# Side-chain changes in a minibinder against a Bacteroidota ester cyclase

The target was an ester cyclase from Bacteroidota, with this sequence: MNQAMKNKEFILHYYNTISGVIKTPEMLRRFTDDPVLIDTITFFDGAFPKYEMTAEEMTAEGNRVVVRARMKGKHEGEWEGIMPTYRQVEFPVVVSYEIVNNKIVTHWLVADPSVLMEQLGVDTMNKTD

The starting design was an 82-residue minibinder: GERERRAVARSMELRIEFQQNIKRMTPEEFEAFRREFLGLMDDVSPPLAIVILALFRFFEFLYEKHQERVEAREGRRRGGLN

Here is the predicted structure of the unmutated complex.
């Protein structure tokens, strides 16, 4: 199995481990020593406890895996001044991971945040301009 | 409109750049990011401005946590301050 295929399997295992459960730093350190990634995941898990991440497509070359993923969660924690709405959210996310020595060493993520805010009802609230 | 579309596109570029550079970003560079990122609020609707502010607070949280870790490491190397 070449390295790109091994990296895809690693990311699938990572998603299968964290999807749908509370994400702790201890669990995340099995896959990464990058404290920025750990802070990112735990921050979002705080707002959307046990959020799911499903890989819909993966492309790997060298040490990089790019994932077209789908995030699914329920807004049960405070998100930047927005009190829990208890609404379900589901949206696509693209994540790029760099993997060295069987650990994620860096990442970046893109999503359309207006989709999230629309699902949470922010755009239908009375505006105070 | 066109101003809003450009602001959204620029927001995405800035978010990717921040995520790639956060670990080596100087305070001066973070301030430049802050000014440009928050400045996008002038070109977007109020709901989208709320989104931009929320994203900035998240990035600010990440940057501040990283700076705390850097300061703790440097303190240990220089003499373990409490």
């Amino acid at each position: 199995m070449n390295q790109a295929m091994k990296n895809k399997e690693f990311i699938l295992h990572y998603y299968n481990t964290i999807s749908g459960v509370i994400k702790t730093p201890e669990m995340l350190r099995r896959f990464t020593d990058d404290p920025v990634l750990i802070d990112t995941i735990t921050f979002f898990d705080g707002a959307f406890p046990k959020y799911e991440m499903t890989a819909e497509e993966m492309t790997a070359e060298g040490n990089r895996v790019v994932v077209r993923a789908r995030m699914k969660g329920k807004h049960e924690g405070e998100w930047e001044g927005i009190m829990p709405t208890y609404r379900q959210v589901e949206f696509p996310v693209v994540v790029s991971y760099e993997i060295v020595n069987n650990k994620i060493v860096t990442h970046w993520l893109v999503a359309d945040p207006s989709v999230l805010m629309e699902q949470l009802g922010v755009d239908t609230m009375n505006k105070t301009d | 409109g066109e101003r809003e579309r450009r602001a959204v596109a620029r927001s995405m570029e800035l978010r990717i750049e921040f995520q790639q550079n956060i670990k080596r970003m100087t305070p001066e560079e973070f301030e430049a990011f802050r000014r440009e990122f928050l400045g996008l609020m002038d070109d977007v609707s109020p709901p989208l401005a709320i989104v931009i502010l929320a994203l900035f607070r998240f990035f600010e949280f990440l940057y501040e946590k990283h700076q705390e870790r850097v300061e703790a490491r440097e303190g240990r190397r220089r003499g373990g301050l409490n």

The site on the target combined a helical stretch from Pro35 to Phe44, a strand around Trp108, a nonpolar patch around Pro113 and Met117, and loops carrying Asp34, Trp79 and Val122. The binder faced it with helix 1, helix 3 and the loop residue Lys23.

All structures and effects described here were computed, and none was measured. Each step modified the current lead, meaning the best design so far, which at first was the starting design. Residues below belong to the binder unless assigned to the target.

## Step 1: Lys23→Ala and Pro47→Val

This variant's predicted affinity sank far below that of the current lead. Lys23 had formed a salt bridge with target Asp34 and a hydrogen bond to the backbone of target Val105, while Pro47 in helix 3 had rested against target Asp123. Alanine can make neither polar contact, a plausible cost, although the variant could not be placed reliably. Both changes were dropped.

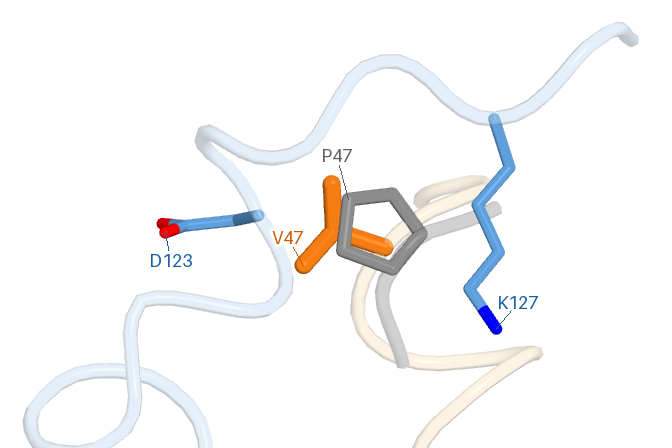
Pro47→Val beside target Asp123 and Lys127, with the old side chain gray, the new one orange and target residues blue. Here and below, any dashes link polar atoms that lie close in one sampled model; the text goes by what most predictions agree on, which may be fewer bonds.

## Step 2: Leu62→Asn and Lys65→Gln

Relative to the current lead, these helix 3 changes made the modelled interaction far weaker. Leu62 had lain against target Asp39, which Lys65 only grazed. No dependable binding geometry emerged. Losing nonpolar surface, or a positive charge near that acid, may have mattered, and the pair was discarded.

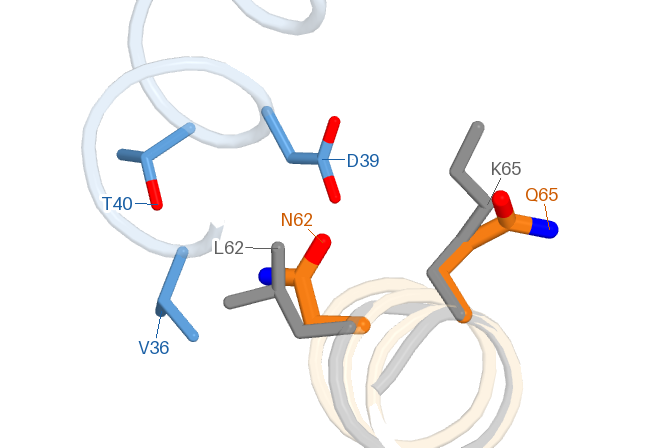
Leu62→Asn and Lys65→Gln laid onto the earlier pose, near target Val36, Asp39 and Thr40.

## Step 3: Ala54→Ile and Arg69→Asn

For predicted binding, this helix 3 pair was very harmful and was not kept. Ala54 had brushed target Trp79 and Glu80, and Arg69 had covered target Pro35 while pairing with target Asp39. The new contacts were uncertain, but isoleucine may have crowded the target loop, and neutral asparagine cannot form a salt bridge.

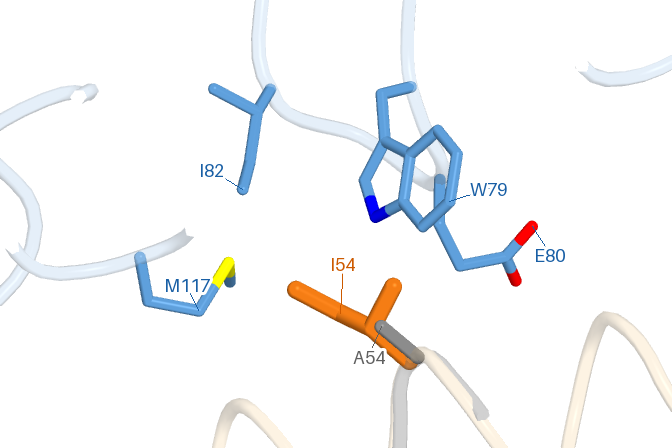
Ala54→Ile laid onto the earlier pose, near target Trp79, Glu80 and Ile82.

## Step 4: Met12→Leu and Arg69→Pro

The model indicated impaired binding, so the current lead stood. In helix 1, Leu12 met target Val110 as methionine had. Pro69 lost arginine's hold on target Pro35 and Asp39, though Lys65 and His66 settled against that region. The missing salt bridge and proline's tendency to disrupt helices were both possible causes.

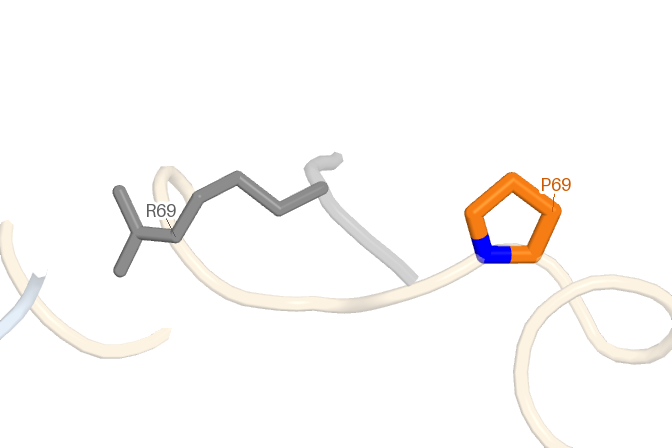
Arg69→Pro with the old binder laid onto the new pose and no target residue near enough to draw.

## Step 5: Leu55→Arg and Arg57→Met

Introducing these helix 3 changes gave far looser predicted binding, and neither was retained. Leu55 had lightly touched target Pro113, and Arg57 had leaned on target Glu80. The variant's placement was unresolved, but moving positive charge from an acidic neighbor to a nonpolar one was probably a poor exchange.

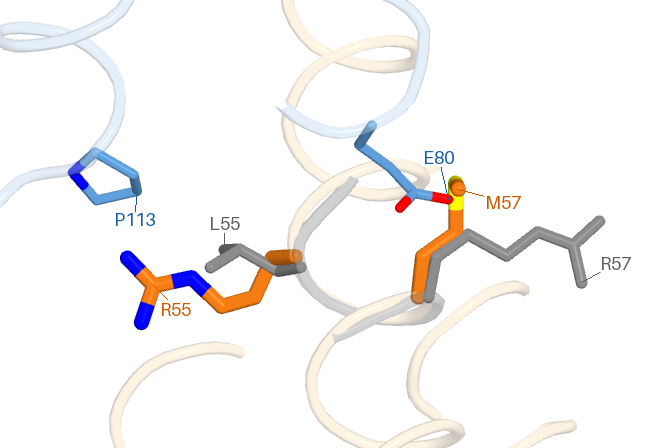
Leu55→Arg and Arg57→Met laid onto the earlier pose, with target Glu80 and Pro113.

## Step 6: Lys65→Arg and His66→Gln

In this variant, the computed association with the target was stronger than in the current lead. Where Lys65 had scarcely reached target Asp39, Arg65 formed a salt bridge. Gln66, like histidine, only skimmed target Val36. Arginine's long reach and carboxylate-friendly guanidinium group offered a likely explanation, although the changes were not tested separately. Both were carried forward.

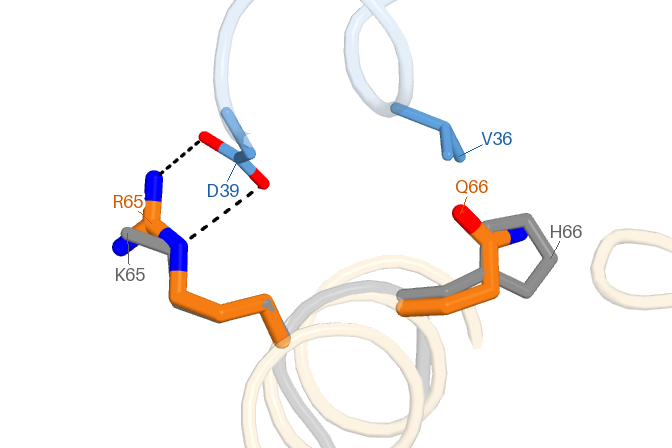
Lys65→Arg and His66→Gln beside target Val36 and Asp39.

## Step 7: Met12→Leu and Lys23→Arg

Predicted affinity stayed about level with the current lead, which was retained. Arg23 preserved the salt bridge to target Asp34 and added a hydrogen bond to target Thr106. Met12 had by now spanned target Val110, Asp112 and Pro113, whereas leucine reached only the valine. Gains and losses, including shifts in packing elsewhere, may have cancelled.

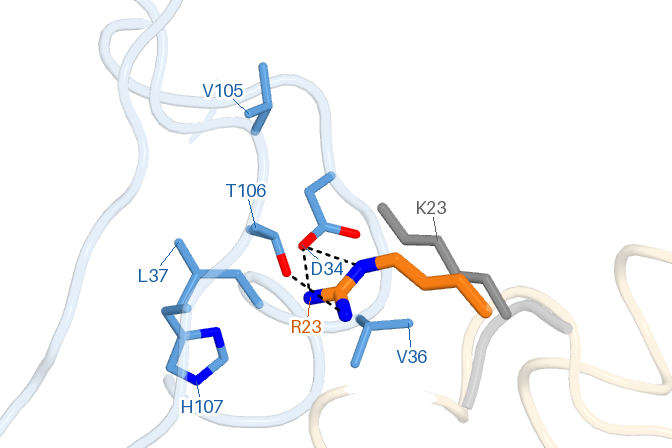
Lys23→Arg among target Asp34, Val36, Val105 and Thr106.

## Step 8: Gln19→Ser and Arg65→Asn

Compared with the current lead, the predicted interaction became much weaker, and the pair was dropped. Gln19 in helix 1 had lain against target Trp108 and hydrogen-bonded to the backbone of target Leu109, while Arg65 had paired with target Asp39. No trustworthy arrangement was found, but both replacements were probably too short for those roles.

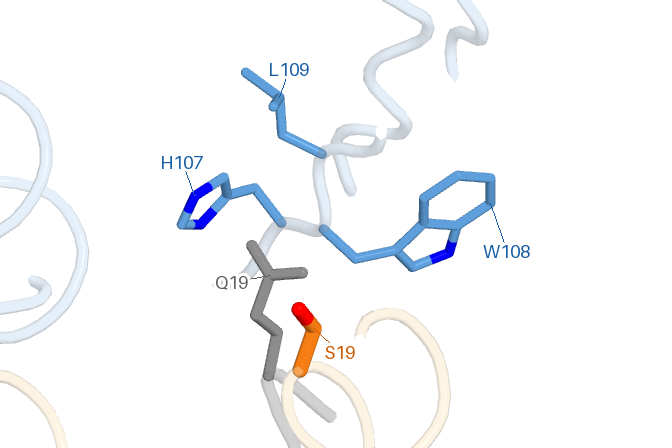
Gln19→Ser laid onto the earlier pose, beside target His107, Trp108 and Leu109.

## Step 9: Leu48→Arg and Leu55→Asp

These helix 3 changes were highly damaging to modelled binding and were rejected. Leu48 had covered target Pro113, Ser114 and Met117, and Leu55 had touched target Trp79. Burying charges against this largely nonpolar surface would be costly, which might explain why the variant found no clear placement.

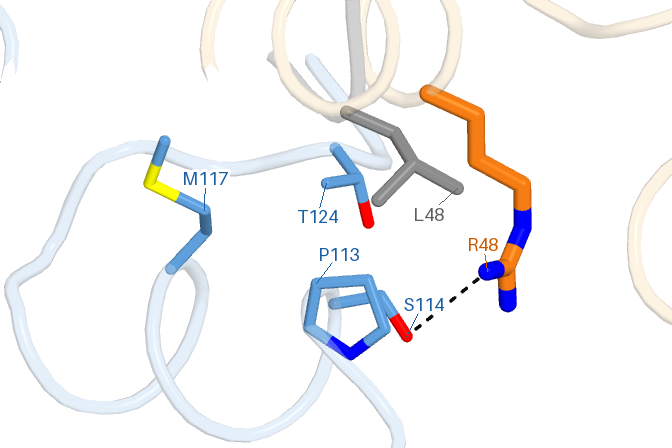
Leu48→Arg near target Pro113, Ser114 and Met117.

## Step 10: Arg15→Lys and Phe61→Gln

The model returned severely impaired binding, leaving the current lead in place. Arg15 in helix 1 had hydrogen-bonded to the backbone of target Ala111; lysine instead rested on target Leu109. In helix 3, Gln61 still met target Phe43, but without an aromatic ring. Either loss could have outweighed the packing gained by Phe58 and Leu62.

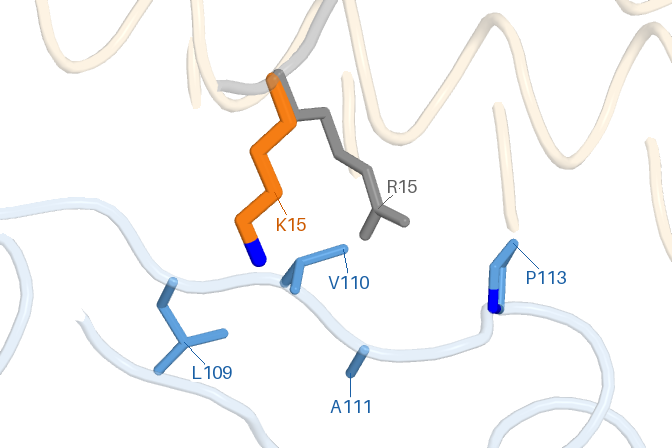
Arg15→Lys beside target Leu109, Val110 and Ala111.

## Step 11: Ile50→Ala and Leu62→Arg

With these changes came far looser computed binding, and both were set aside. Ile50 in helix 3 had nestled against target Ile82 and Val122, which alanine would struggle to reach. Arginine at 62 might seem suited to target Asp39, leucine's former partner, but the complex was too uncertain to show any pairing.

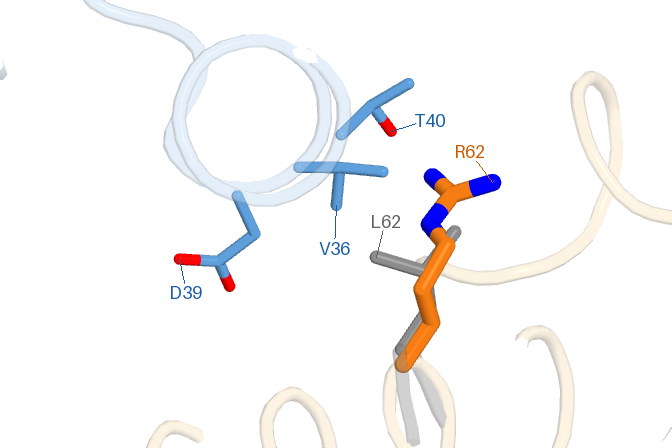
Leu62→Arg laid onto the earlier pose, near target Val36, Asp39 and Thr40.

## Step 12: Met12→Pro and Phe61→Tyr

This variant's predicted hold on the target was far weaker than the current lead's, and it was discarded. Met12 had contacted target Val110, Asp112 and Pro113, and Phe61 had met target Phe43. Proline may have distorted helix 1, or tyrosine's hydroxyl may have fitted poorly; no reliable structure distinguished these possibilities.

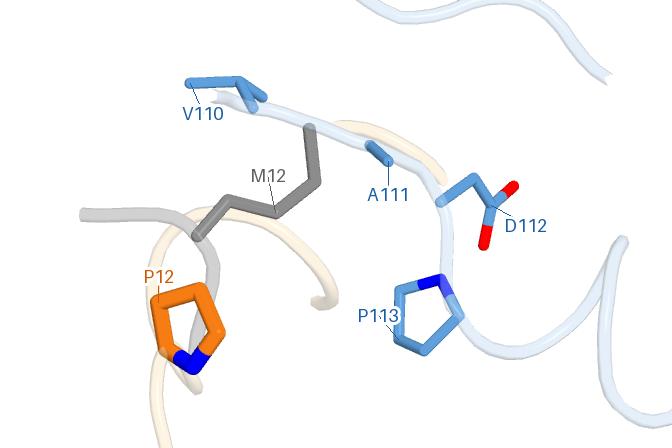
Met12→Pro beside target Val110, Ala111, Asp112 and Pro113.

## Step 13: Gln66→Leu and Arg69→Gln

Expected affinity fell far below the current lead's, so neither change survived. Gln66 had only grazed target Val36, whereas Arg69 had engaged target Pro35 and Asp39. The new contacts could not be established, but removal of the salt bridge at 69 was a plausible cause shared with steps 3 and 4.

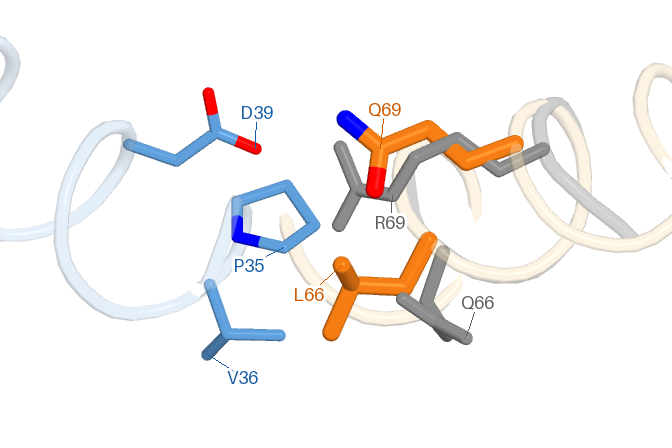
Gln66→Leu and Arg69→Gln laid onto the earlier pose, with target Pro35, Val36 and Asp39.

## Step 14: Lys23→Gly and Arg65→Gly

Relative to the current lead, the glycines greatly weakened the modelled interaction and were not adopted. They removed the side chains that had formed salt bridges with target Asp34 and Asp39. That loss, perhaps with added backbone flexibility, could explain the lack of a well-defined complex.

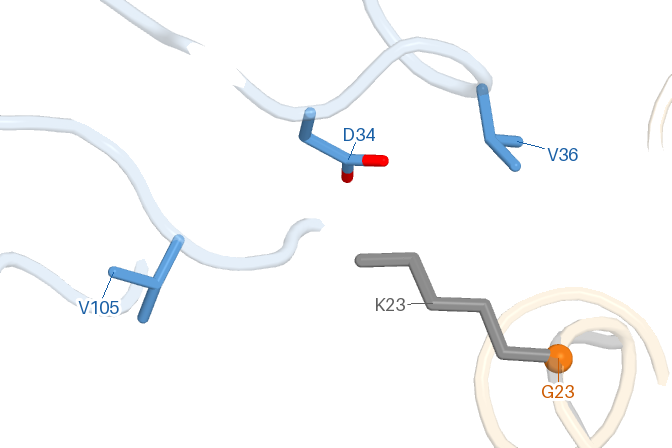
Lys23→Gly laid onto the earlier pose, near target Asp34, Val36 and Val105.

## Step 15: Arg15→Gln and Glu68→Ala

For predicted binding, this pair was beneficial. Gln15 kept the hydrogen bond to the backbone of target Ala111 and added packing against target Val110. Met12, Val51 and Leu55 gained contact with target Ala111, Pro113 and Leu116, respectively, suggesting a closer fit. Position 68 made no lasting target contact in either form, though alanine may have stabilized helix 3. Both changes entered the current lead, their separate contributions unknown.

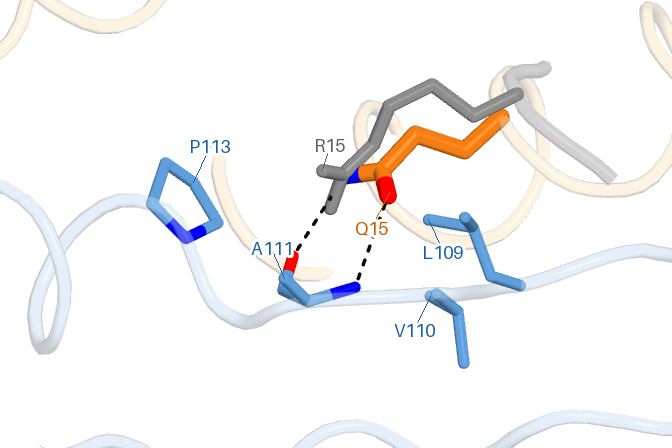
Arg15→Gln beside target Leu109, Val110, Ala111 and Pro113.

## Step 16: Lys23→Arg and Leu55→Phe

The model showed essentially unaltered binding, and the current lead stayed. Arg23 again kept the bridge to target Asp34 and added a hydrogen bond to target Thr106. Phe55 retained target Pro113 and Leu116 but traded target Trp79 for Ala111, while Val51 lost target Val122. Conserving each side chain's character probably made the changes tolerable.

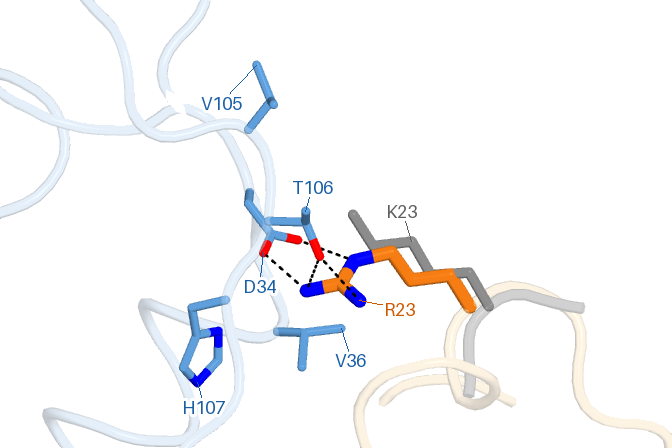
Lys23→Arg near target Asp34, Val36 and Thr106.

## Step 17: Ile50→Tyr and Ala54→Gly

Introducing this pair left predicted binding roughly steady, and it was not carried forward. Tyr50 covered target Ile82 and Val122 as isoleucine had. Gly54 lost alanine's packing against target Trp79 and Ile82 but kept a backbone hydrogen bond to that tryptophan, an interaction that needs no binder side chain.

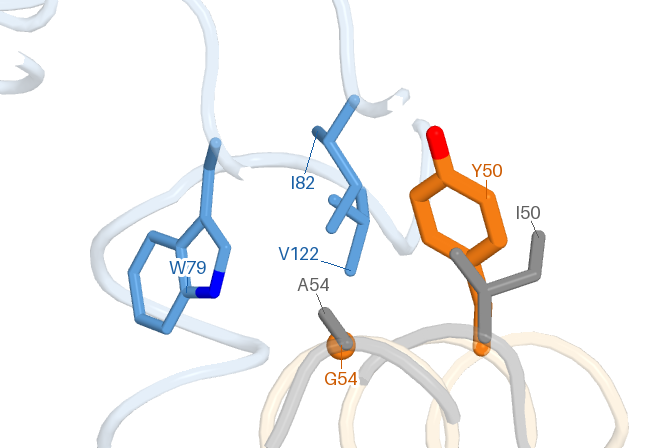
Ile50→Tyr and Ala54→Gly with target Trp79, Ile82 and Val122.

## Step 18: Gln15→Glu and Gln20→Val

In this variant, computed binding was much weaker than in the current lead, and both helix 1 changes were dropped. Gln15 had bonded to the backbone of target Ala111, and Gln20 had rested on target Trp108. The new geometry was uncertain, but glutamate lacks glutamine's side-chain hydrogen-bond donor, and valine is shorter and less suited to helices.

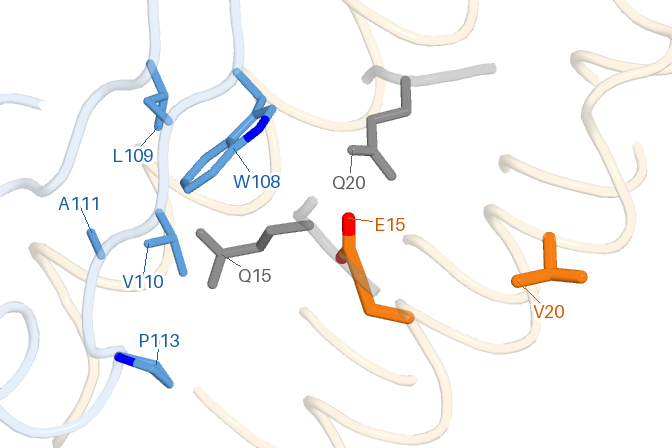
Gln15→Glu and Gln20→Val laid onto the earlier pose, near target Trp108, Val110 and Ala111.

## Step 19: Ile16→Val and Leu62→Phe

Predicted affinity dropped far below that of the current lead, which was kept. Val16 in helix 1 still touched target Trp108 and Val110, and Phe62 extended beyond target Asp39 to Thr40 and Phe43. However, Ala54 lost its packing on target Trp79, as did Phe58 on target Thr40. The larger ring may have displaced helix 3, but the contacts did not explain so large a decline.

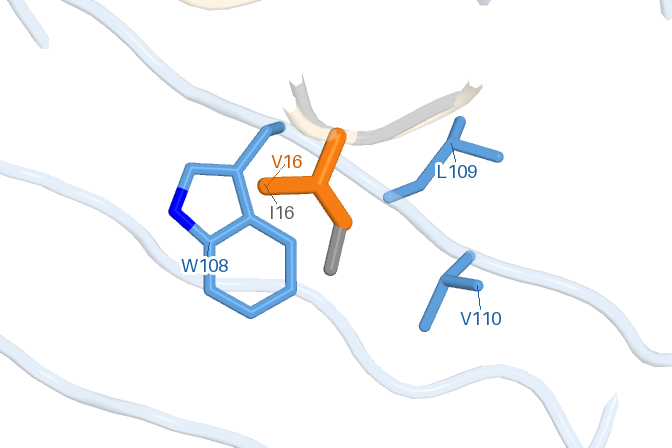
Ile16→Val beside target Trp108, Leu109 and Val110.

## The resulting design

The best design overall came from step 15: GERERRAVARSMELQIEFQQNIKRMTPEEFEAFRREFLGLMDDVSPPLAIVILALFRFFEFLYERQQARVEAREGRRRGGLN

It carried Arg15→Gln, Lys65→Arg, His66→Gln and Glu68→Ala. It was predicted to bind far better than the starting design, with a confidently modelled interface.

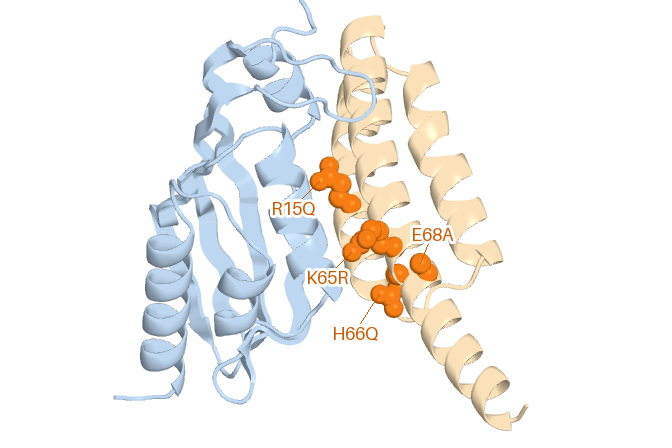
The whole final complex, with the target pale blue, the binder pale orange and side chains that differ from the start as orange spheres.

## What this target wants from a binder

The predictions favored positive side chains facing the target's acids: arginine at 65 and 69 for target Asp39, and lysine or arginine at 23 for target Asp34. Along helix 1, they favored glutamine at 15 and 19 to hydrogen-bond with the target backbone at Ala111 and Leu109, with Met12, Ile16 and Gln20 covering the surface around target Trp108 and Val110.

On helix 3, the models preferred nonpolar residues at 48, 50, 51 and 55 against the target surface formed by Trp79, Ile82, Pro113, Met117 and Val122. A small residue at 54, phenylalanines at 58 and 61 near target Phe43, and leucine at 62 completed that face. Aromatic rings at 50 and 55 were tolerated without clear gain.

The predictions argued against removing the salt bridges, shortening Gln19, placing lysine or glutamate at 15, charging the nonpolar face, or putting proline at 12 or 69. Because every step paired two changes, these preferences for individual positions remain inferences.